Biochemist: The target is a DUF3630 family protein from Litorilituus sediminis: MREKVVVLSVIDKKSIQSIRLLDDVIVIGWLNTWYQEDIEDLLSVIVSLSNDIEIVEKLIGADRESIRITWQQQFYFVLHFDFYSQSCWIDGEDHHSSNNLPALLDDIMVDRDE

The starting design is a 79-residue minibinder: LAILEDGNLYITSVEEADGNIYMVLKKERGRKFVFILNDDPETRAFLSEFGVEIGKPKEISAENKERFVLQAIYLAQKR

Modelled complex:
């Protein structure tokens, strides 16, 4: 429980430290430690980076949360949150979608810069 | 922890950028795991101890897997 937060936790686009394509995943780094109760807010920020992203379903696992998303209603990706490693990344559900990770990155990087 | 389940663990990508070290790990025929660590002396010593070099893939042996993963989690959470 975070009882000594000096500033109210505001999770917005400025909370993103980095977005990078590595191997065949987009890795998203957050500035501050996050907890499972923050994931809805983190997801909302990521979705706000593009008008073309829609949430399809949420898949809850033992040590991570996964959110299935579509991009341009044509490609399917999974957004992962892993609390233990404090990591967040996007990969493709199939080869067709994975080949378009660079295009997805370009789309979300445009809005982040604004 | 799924990352500690049976099977070899491979570092498929390790890159340095903007004061961070990014690692993508993969279980043989399985899931990916991603770590973002600070690029600091403690992290560099950790990587060196396990023979991990920036930009080079590496298999983490079964006998080292638990120790490697637990330290990586510690470093990631302390970030």
């Amino acid at each position: 429980m975070r009882e000594k937060v000096v500033v109210l936790s505001v999770i917005d686009k400025k909370s993103i430290q980095s977005i990078r394509l590595l191997d065949d995943v987009i890795v998203i780094g957050w500035l501050n430690t996050w907890y499972q109760e923050d994931i809805e807010d983190l997801l909302s920020v990521i979705v706000s980076l593009s008008n073309d992203i829609e949430i399809v379903e949420k898949l809850i696992g033992a040590d991570r949360e996964s959110i299935r998303i579509t991009w341009q209603q044509q490609f399917y990706f999974v957004l992962h949150f892993d609390f233990y490693s404090q990591s967040c990344w996007i990969d493709g559900e199939d080869h067709h979608s994975s080949n378009n990770l660079p295009a997805l990155l370009d789309d979300i990087m445009v809005d982040r810069d604004e | 922890l799924a990352i500690l389940e049976d099977g070899n663990l491979y570092i498929t990508s390790v890159e340095e950028a903007d004061g961070n070290i990014y690692m993508v790990l993969k279980k043989e025929r399985g899931r990916k795991f991603v770590f973002i660590l600070n690029d600091d002396p403690e992290t560099r010593a950790f990587l060196s101890e396990f023979g991990v070099e920036i930009g080079k893939p590496k298999e983490i042996s079964a006998e080292n897997k638990e120790r490697f993963v637990l330290q990586a989690i510690y470093l990631a959470q302390k970030r």

Where do they meet?

Structural biologist: On target strands carrying Arg20, Val27 and Trp89, and loops carrying Asp23, Asp63 and Tyr84. All structures and binding effects here are computed, not measured.

Biochemist: Is binding preserved, improved or reduced by swapping the binder's tyrosine 22 to glutamine?

Structural biologist: Reduced, in the prediction. The strand 2 tyrosine hydrogen-bonds to target Ser18 and rests against Arg20, Leu22 and Val27. Glutamine loses the bond and only grazes those three, probably for want of a broad ring.

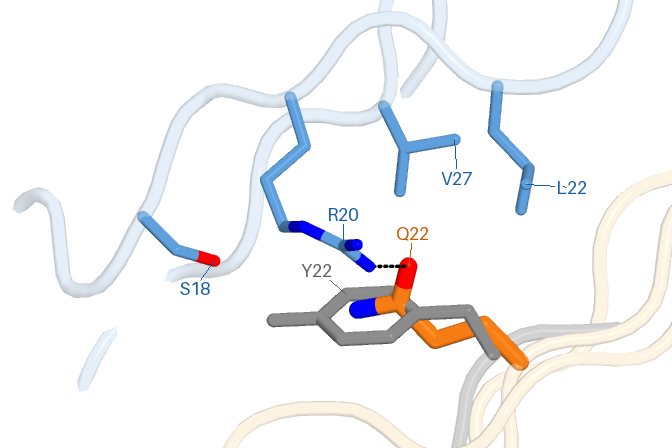
Tyrosine 22 (gray) to glutamine (orange), with target Ser18, Arg20, Leu22 and Val27 (blue). Throughout, dashed lines are the polar contacts of just the one model drawn; the description keeps to bonds found in a majority of the models.

Biochemist: Do lysine 26 to arginine, arginine 31 to glutamate and alanine 45 to glutamate gain affinity?

Structural biologist: Yes, predicted affinity improves, making this the running best. Strand 3 loses a positive charge beside target Arg64, plausibly relieving repulsion, though no swap is isolated. Positions 26 and 45 make no lasting contact.

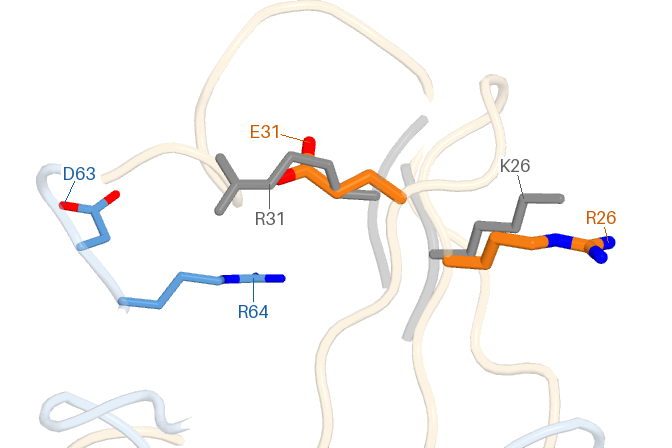
Arginine 31 to glutamate and lysine 26 to arginine, with target Asp63 and Arg64.

Biochemist: Is glutamine 77 to arginine an improvement over the running best?

Structural biologist: Yes, a predicted improvement, and it carries forward. From helix 2, glutamine hydrogen-bonds to the backbone of target Tyr84. Arginine, longer and richer in donors, also reaches that of Phe83.

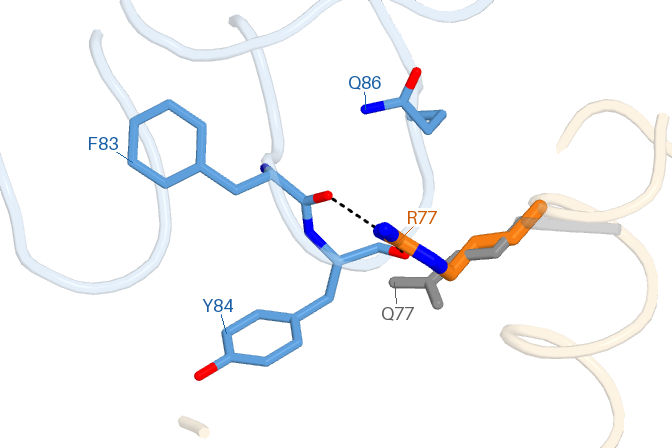
Glutamine 77 to arginine, with target Phe83, Tyr84 and Gln86.

Biochemist: Do leucine 1 to phenylalanine, alanine 2 to valine and serine 13 to arginine disrupt association?

Structural biologist: No, modelled association is about the same, so the running best stays. Phenylalanine meets target Tyr84 as leucine does. Valine adds packing on target Asp63 and arginine a salt bridge to Asp23, without evident benefit.

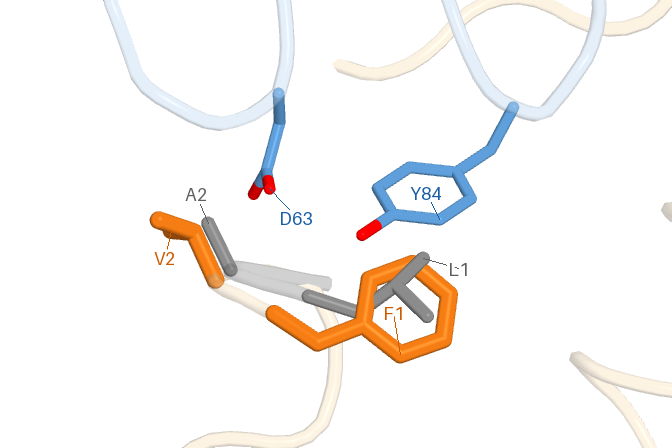
Leucine 1 to phenylalanine and alanine 2 to valine, with target Asp63 and Tyr84.

Biochemist: Explain what glutamate 15 to proline, glutamate 31 to aspartate and arginine 79 to lysine do.

Structural biologist: They greatly impair predicted binding. Proline loses the salt bridge to target Arg20 and may distort strand 1. Lysine trades a hydrogen bond to target Gln17 for one to Trp30's backbone. Either acid at 31 only brushes target Arg64.

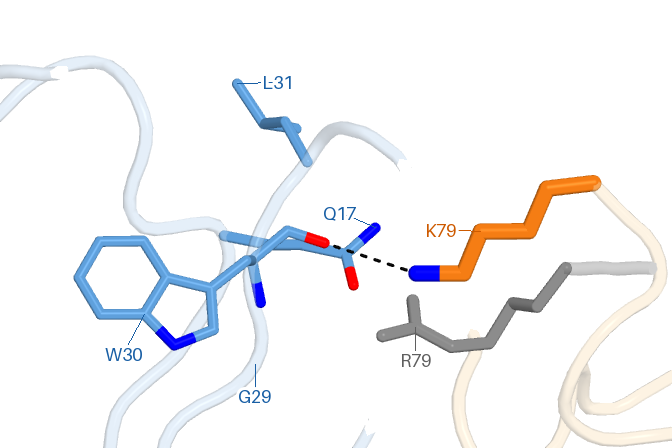
Arginine 79 to lysine, with target Gln17, Gly29, Trp30 and Leu31.

Biochemist: How does binding fare with glutamate 15 to alanine, arginine 26 to glutamate and isoleucine 73 to methionine?

Structural biologist: It is predicted to fall. Two salt bridges go, Glu15's to target Arg20 and one Arg26 now makes to target Asp24, which may explain it. Methionine keeps isoleucine's contact with target Tyr84.

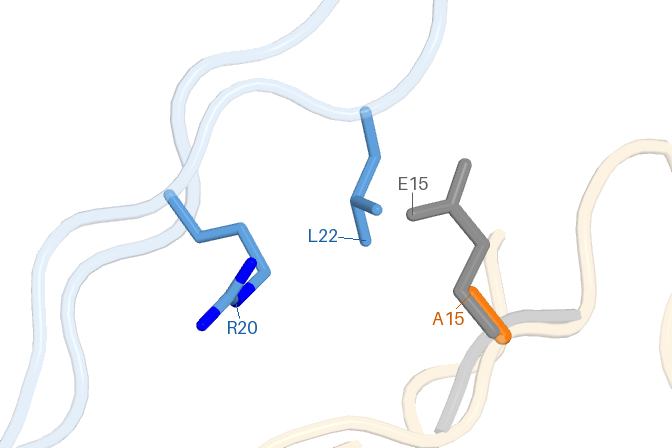
Glutamate 15 to alanine, with target Arg20 and Leu22.

Biochemist: Do alanine 2 to serine, serine 13 to alanine and methionine 23 to leucine raise affinity?

Structural biologist: Yes, computed affinity rises, and all three join the running best. Serine's hydroxyl adds a hydrogen bond to target Asp63, alanine settles against target Asp23, and leucine makes no lasting contact. Binder Lys32 trades its salt bridges for a bond to target Asp23's backbone. The credit can't be divided.

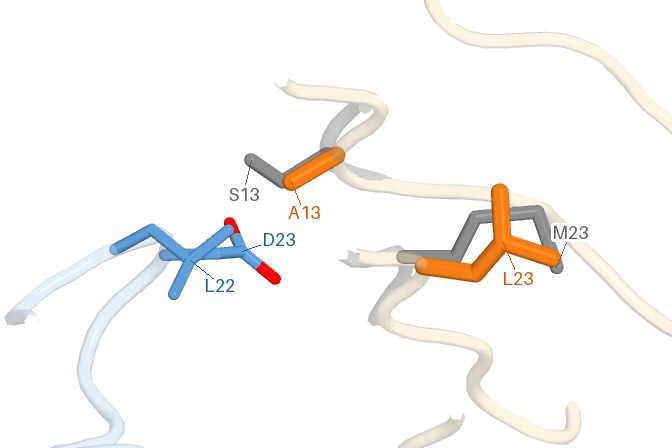
Serine 13 to alanine and methionine 23 to leucine, with target Leu22 and Asp23.

Biochemist: Do tyrosine 22 to asparagine, lysine 32 to tyrosine and arginine 77 to tyrosine beat the running best?

Structural biologist: No, they're a large predicted step backward, with no reliable placement of the binder. The original side chains hydrogen-bond to target Ser18, Asp23, Phe83 and Tyr84, so several anchors may fail together.

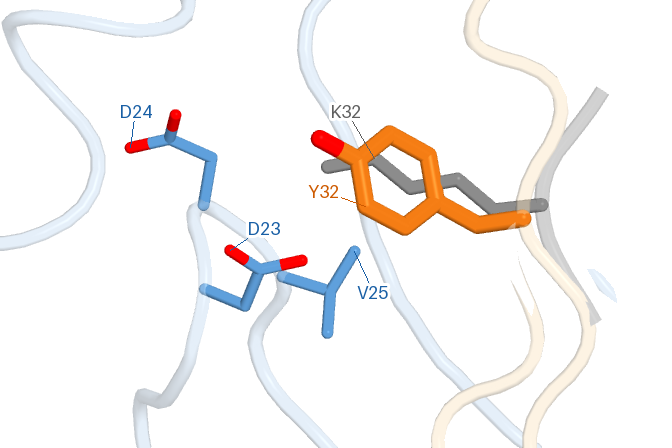
Lysine 32 to tyrosine, overlaid on the earlier pose, with target Asp23, Asp24 and Val25.

Biochemist: Do asparagine 20 to aspartate, valine 34 to aspartate and isoleucine 36 to tyrosine disrupt association?

Structural biologist: Yes, severely in the prediction, and the pose is again uncertain. Binder Val34 and Ile36 cover target Val27, a greasy spot where charge or extra bulk probably fits poorly. The replaced asparagine bonds to target Gln17.

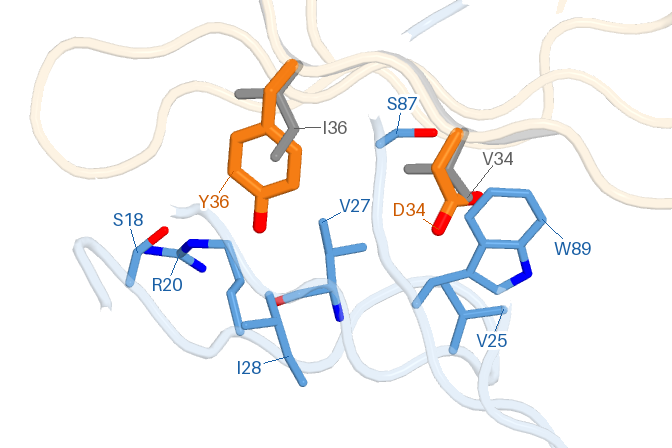
Valine 34 to aspartate and isoleucine 36 to tyrosine, overlaid on the earlier pose, with target residues including Val27 and Trp89.

Biochemist: What does arginine 79 to lysine do alone?

Structural biologist: It impairs predicted binding. The terminal arginine hydrogen-bonds to target Gln17, which the shorter lysine hardly reaches. Positive charge alone seems insufficient.

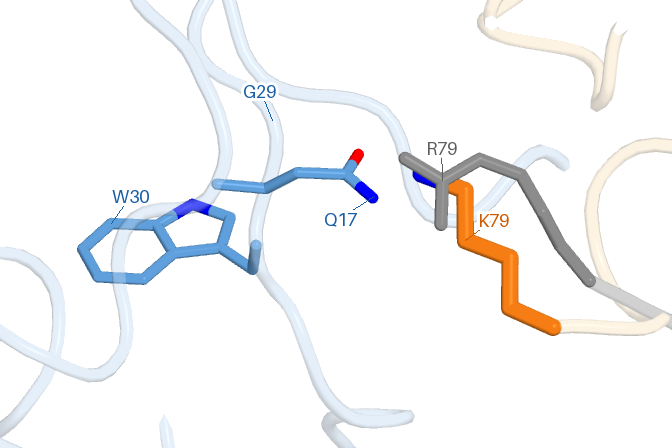
Arginine 79 to lysine, with target Gln17, Gly29 and Trp30.

Biochemist: Is binding preserved, improved or reduced by glutamate 15 to arginine, tyrosine 22 to leucine and lysine 32 to arginine?

Structural biologist: Sharply reduced, by prediction. The salt bridge to target Arg20 goes, and leucine loses tyrosine's contacts with target Ser18, Arg20 and Val27. Arg32 gains a bridge to target Asp91 but drops the bond to Asp23.

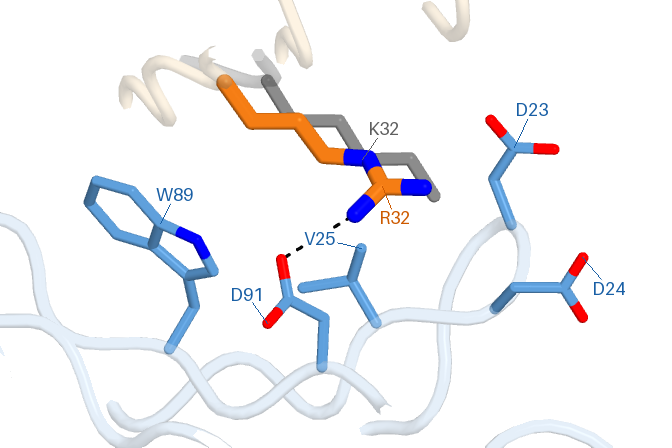
Lysine 32 to arginine, with target residues including Asp23 and Asp91.

Biochemist: Do leucine 1 to glycine, lysine 32 to leucine and phenylalanine 33 to valine gain affinity?

Structural biologist: No, predicted affinity drops steeply. Glycine has no side chain for target Tyr84, and neighboring Ser2 releases target Asp63. Leucine meets target Trp89 but loses lysine's hydrogen bonds, while valine gives up the ring's packing on target Arg64.

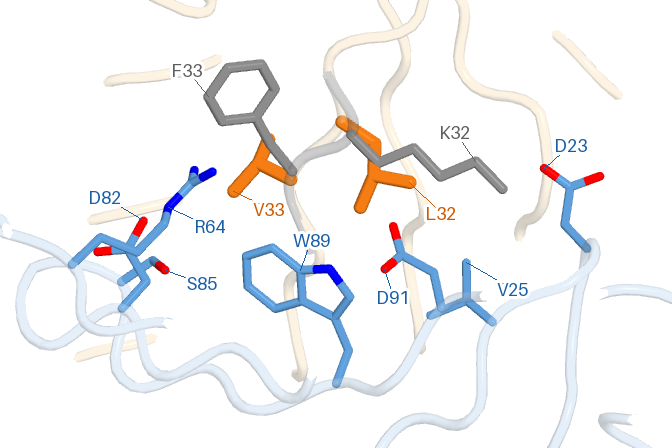
Lysine 32 to leucine and phenylalanine 33 to valine, with target residues including Asp23, Arg64 and Trp89.

Biochemist: Do leucine 1 to phenylalanine, glutamate 31 to lysine and isoleucine 73 to valine improve on the running best?

Structural biologist: No, they're a big step backward in the model. Glu31 now forms a salt bridge with target Arg64, and reversing its charge removes that, a plausible cause. Positions 1 and 73 still touch target Tyr84, but binder Val34 loses a backbone bond to target Ser85.

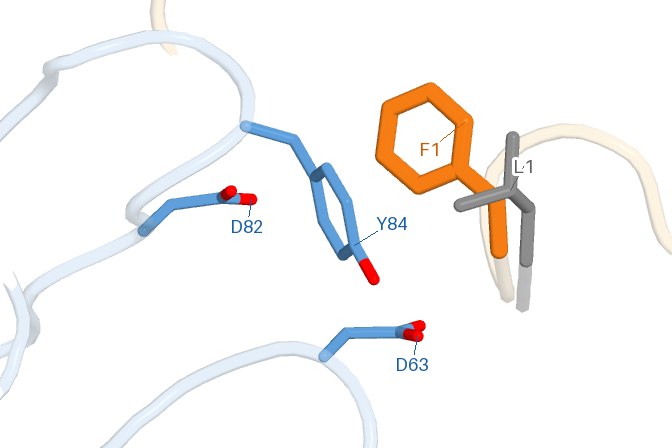
Leucine 1 to phenylalanine, with target Asp63, Asp82 and Tyr84.

Biochemist: Do serine 2 to threonine, glutamate 15 to arginine and phenylalanine 35 to tyrosine disrupt association?

Structural biologist: Yes, predicted association weakens. Positions 2 and 35 keep their contacts, but Arg15 pairs with target Asp23 instead of Arg20. Binder Thr12 and Tyr22 lose hydrogen bonds, which the new pairing apparently can't offset.

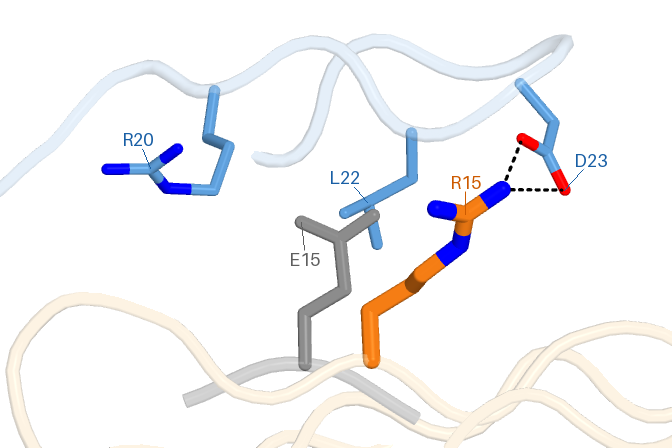
Glutamate 15 to arginine, with target Arg20, Leu22 and Asp23.

Biochemist: Explain the effect of valine 24 to isoleucine, phenylalanine 33 to tyrosine and arginine 77 to methionine.

Structural biologist: They badly impair modelled binding. Methionine touches target Phe83 but can't donate arginine's hydrogen bonds. Isoleucine loses contact with target Asp23, and tyrosine only skims Arg64.

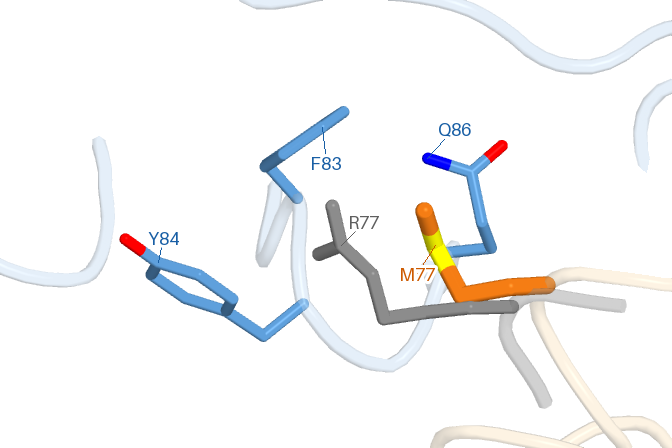
Arginine 77 to methionine, with target Phe83, Tyr84 and Gln86.

Biochemist: Does asparagine 20 to tyrosine preserve, improve or reduce binding?

Structural biologist: Predicted binding is roughly preserved, and the running best stays. Packing against target Gln17 replaces a hydrogen bond to it, seemingly an even trade.

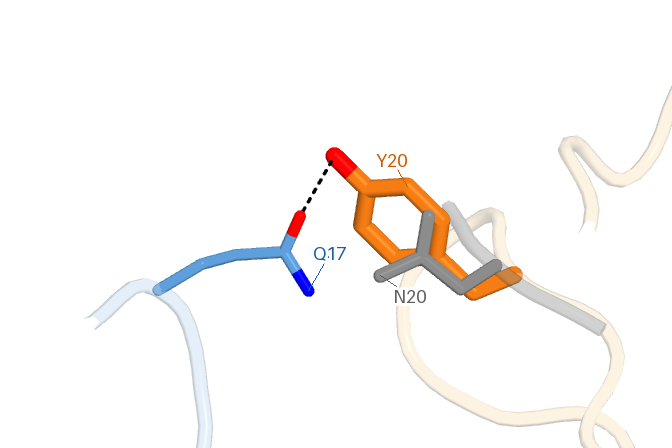
Asparagine 20 to tyrosine, with target Gln17.

Biochemist: Do leucine 1 to phenylalanine, arginine 77 to lysine and arginine 79 to lysine gain affinity?

Structural biologist: No, computed affinity falls a long way. Phenylalanine still meets target Tyr84, but both lysines lose the arginines' hydrogen bonds. The drop exceeds that for position 79 alone, suggesting that 77 contributes too.

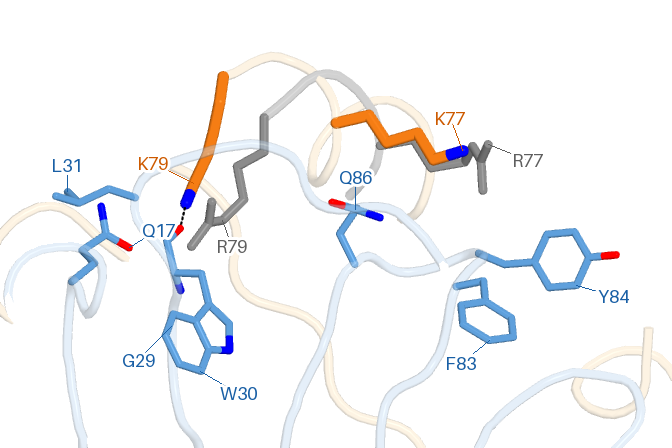
Arginines 77 and 79 to lysine, with target residues including Gln17, Phe83 and Tyr84.

Biochemist: Which design is best overall?

Structural biologist: The one carrying Ser2, Ala13, Leu23, Arg26, Glu31, Glu45 and Arg77, predicted to bind far better than the start, with a confident interface: LSILEDGNLYITAVEEADGNIYLVLRKERGEKFVFILNDDPETREFLSEFGVEIGKPKEISAENKERFVLQAIYLARKR

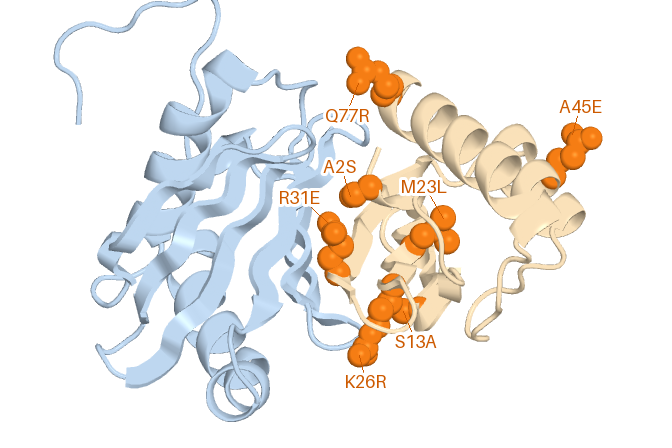
The final complex, with the target pale blue, the binder pale orange and changed side chains as orange spheres.

Biochemist: So what does this target want?

Structural biologist: Single swaps give the firmest evidence. The predictions favor binder Tyr22 over target Ser18, Arg20 and Val27, Arg77 for the backbone of target Phe83 and Tyr84, and Arg79 for target Gln17. Position 20 accepts asparagine or tyrosine.

Grouped swaps suggest glutamates at binder 15 and 31 facing target Arg20 and Arg64, Ser2 for target Asp63, and Lys32 for target Asp23's backbone. They also favor hydrophobic Phe33, Val34 and Ile36, with Val34's backbone bonded to target Ser85 and Ser87.

The predictions argue against losing the ring at 22, replacing Arg77 or Arg79 with lysine, placing positive charge at 15 or 31, and putting an acid against target Val27.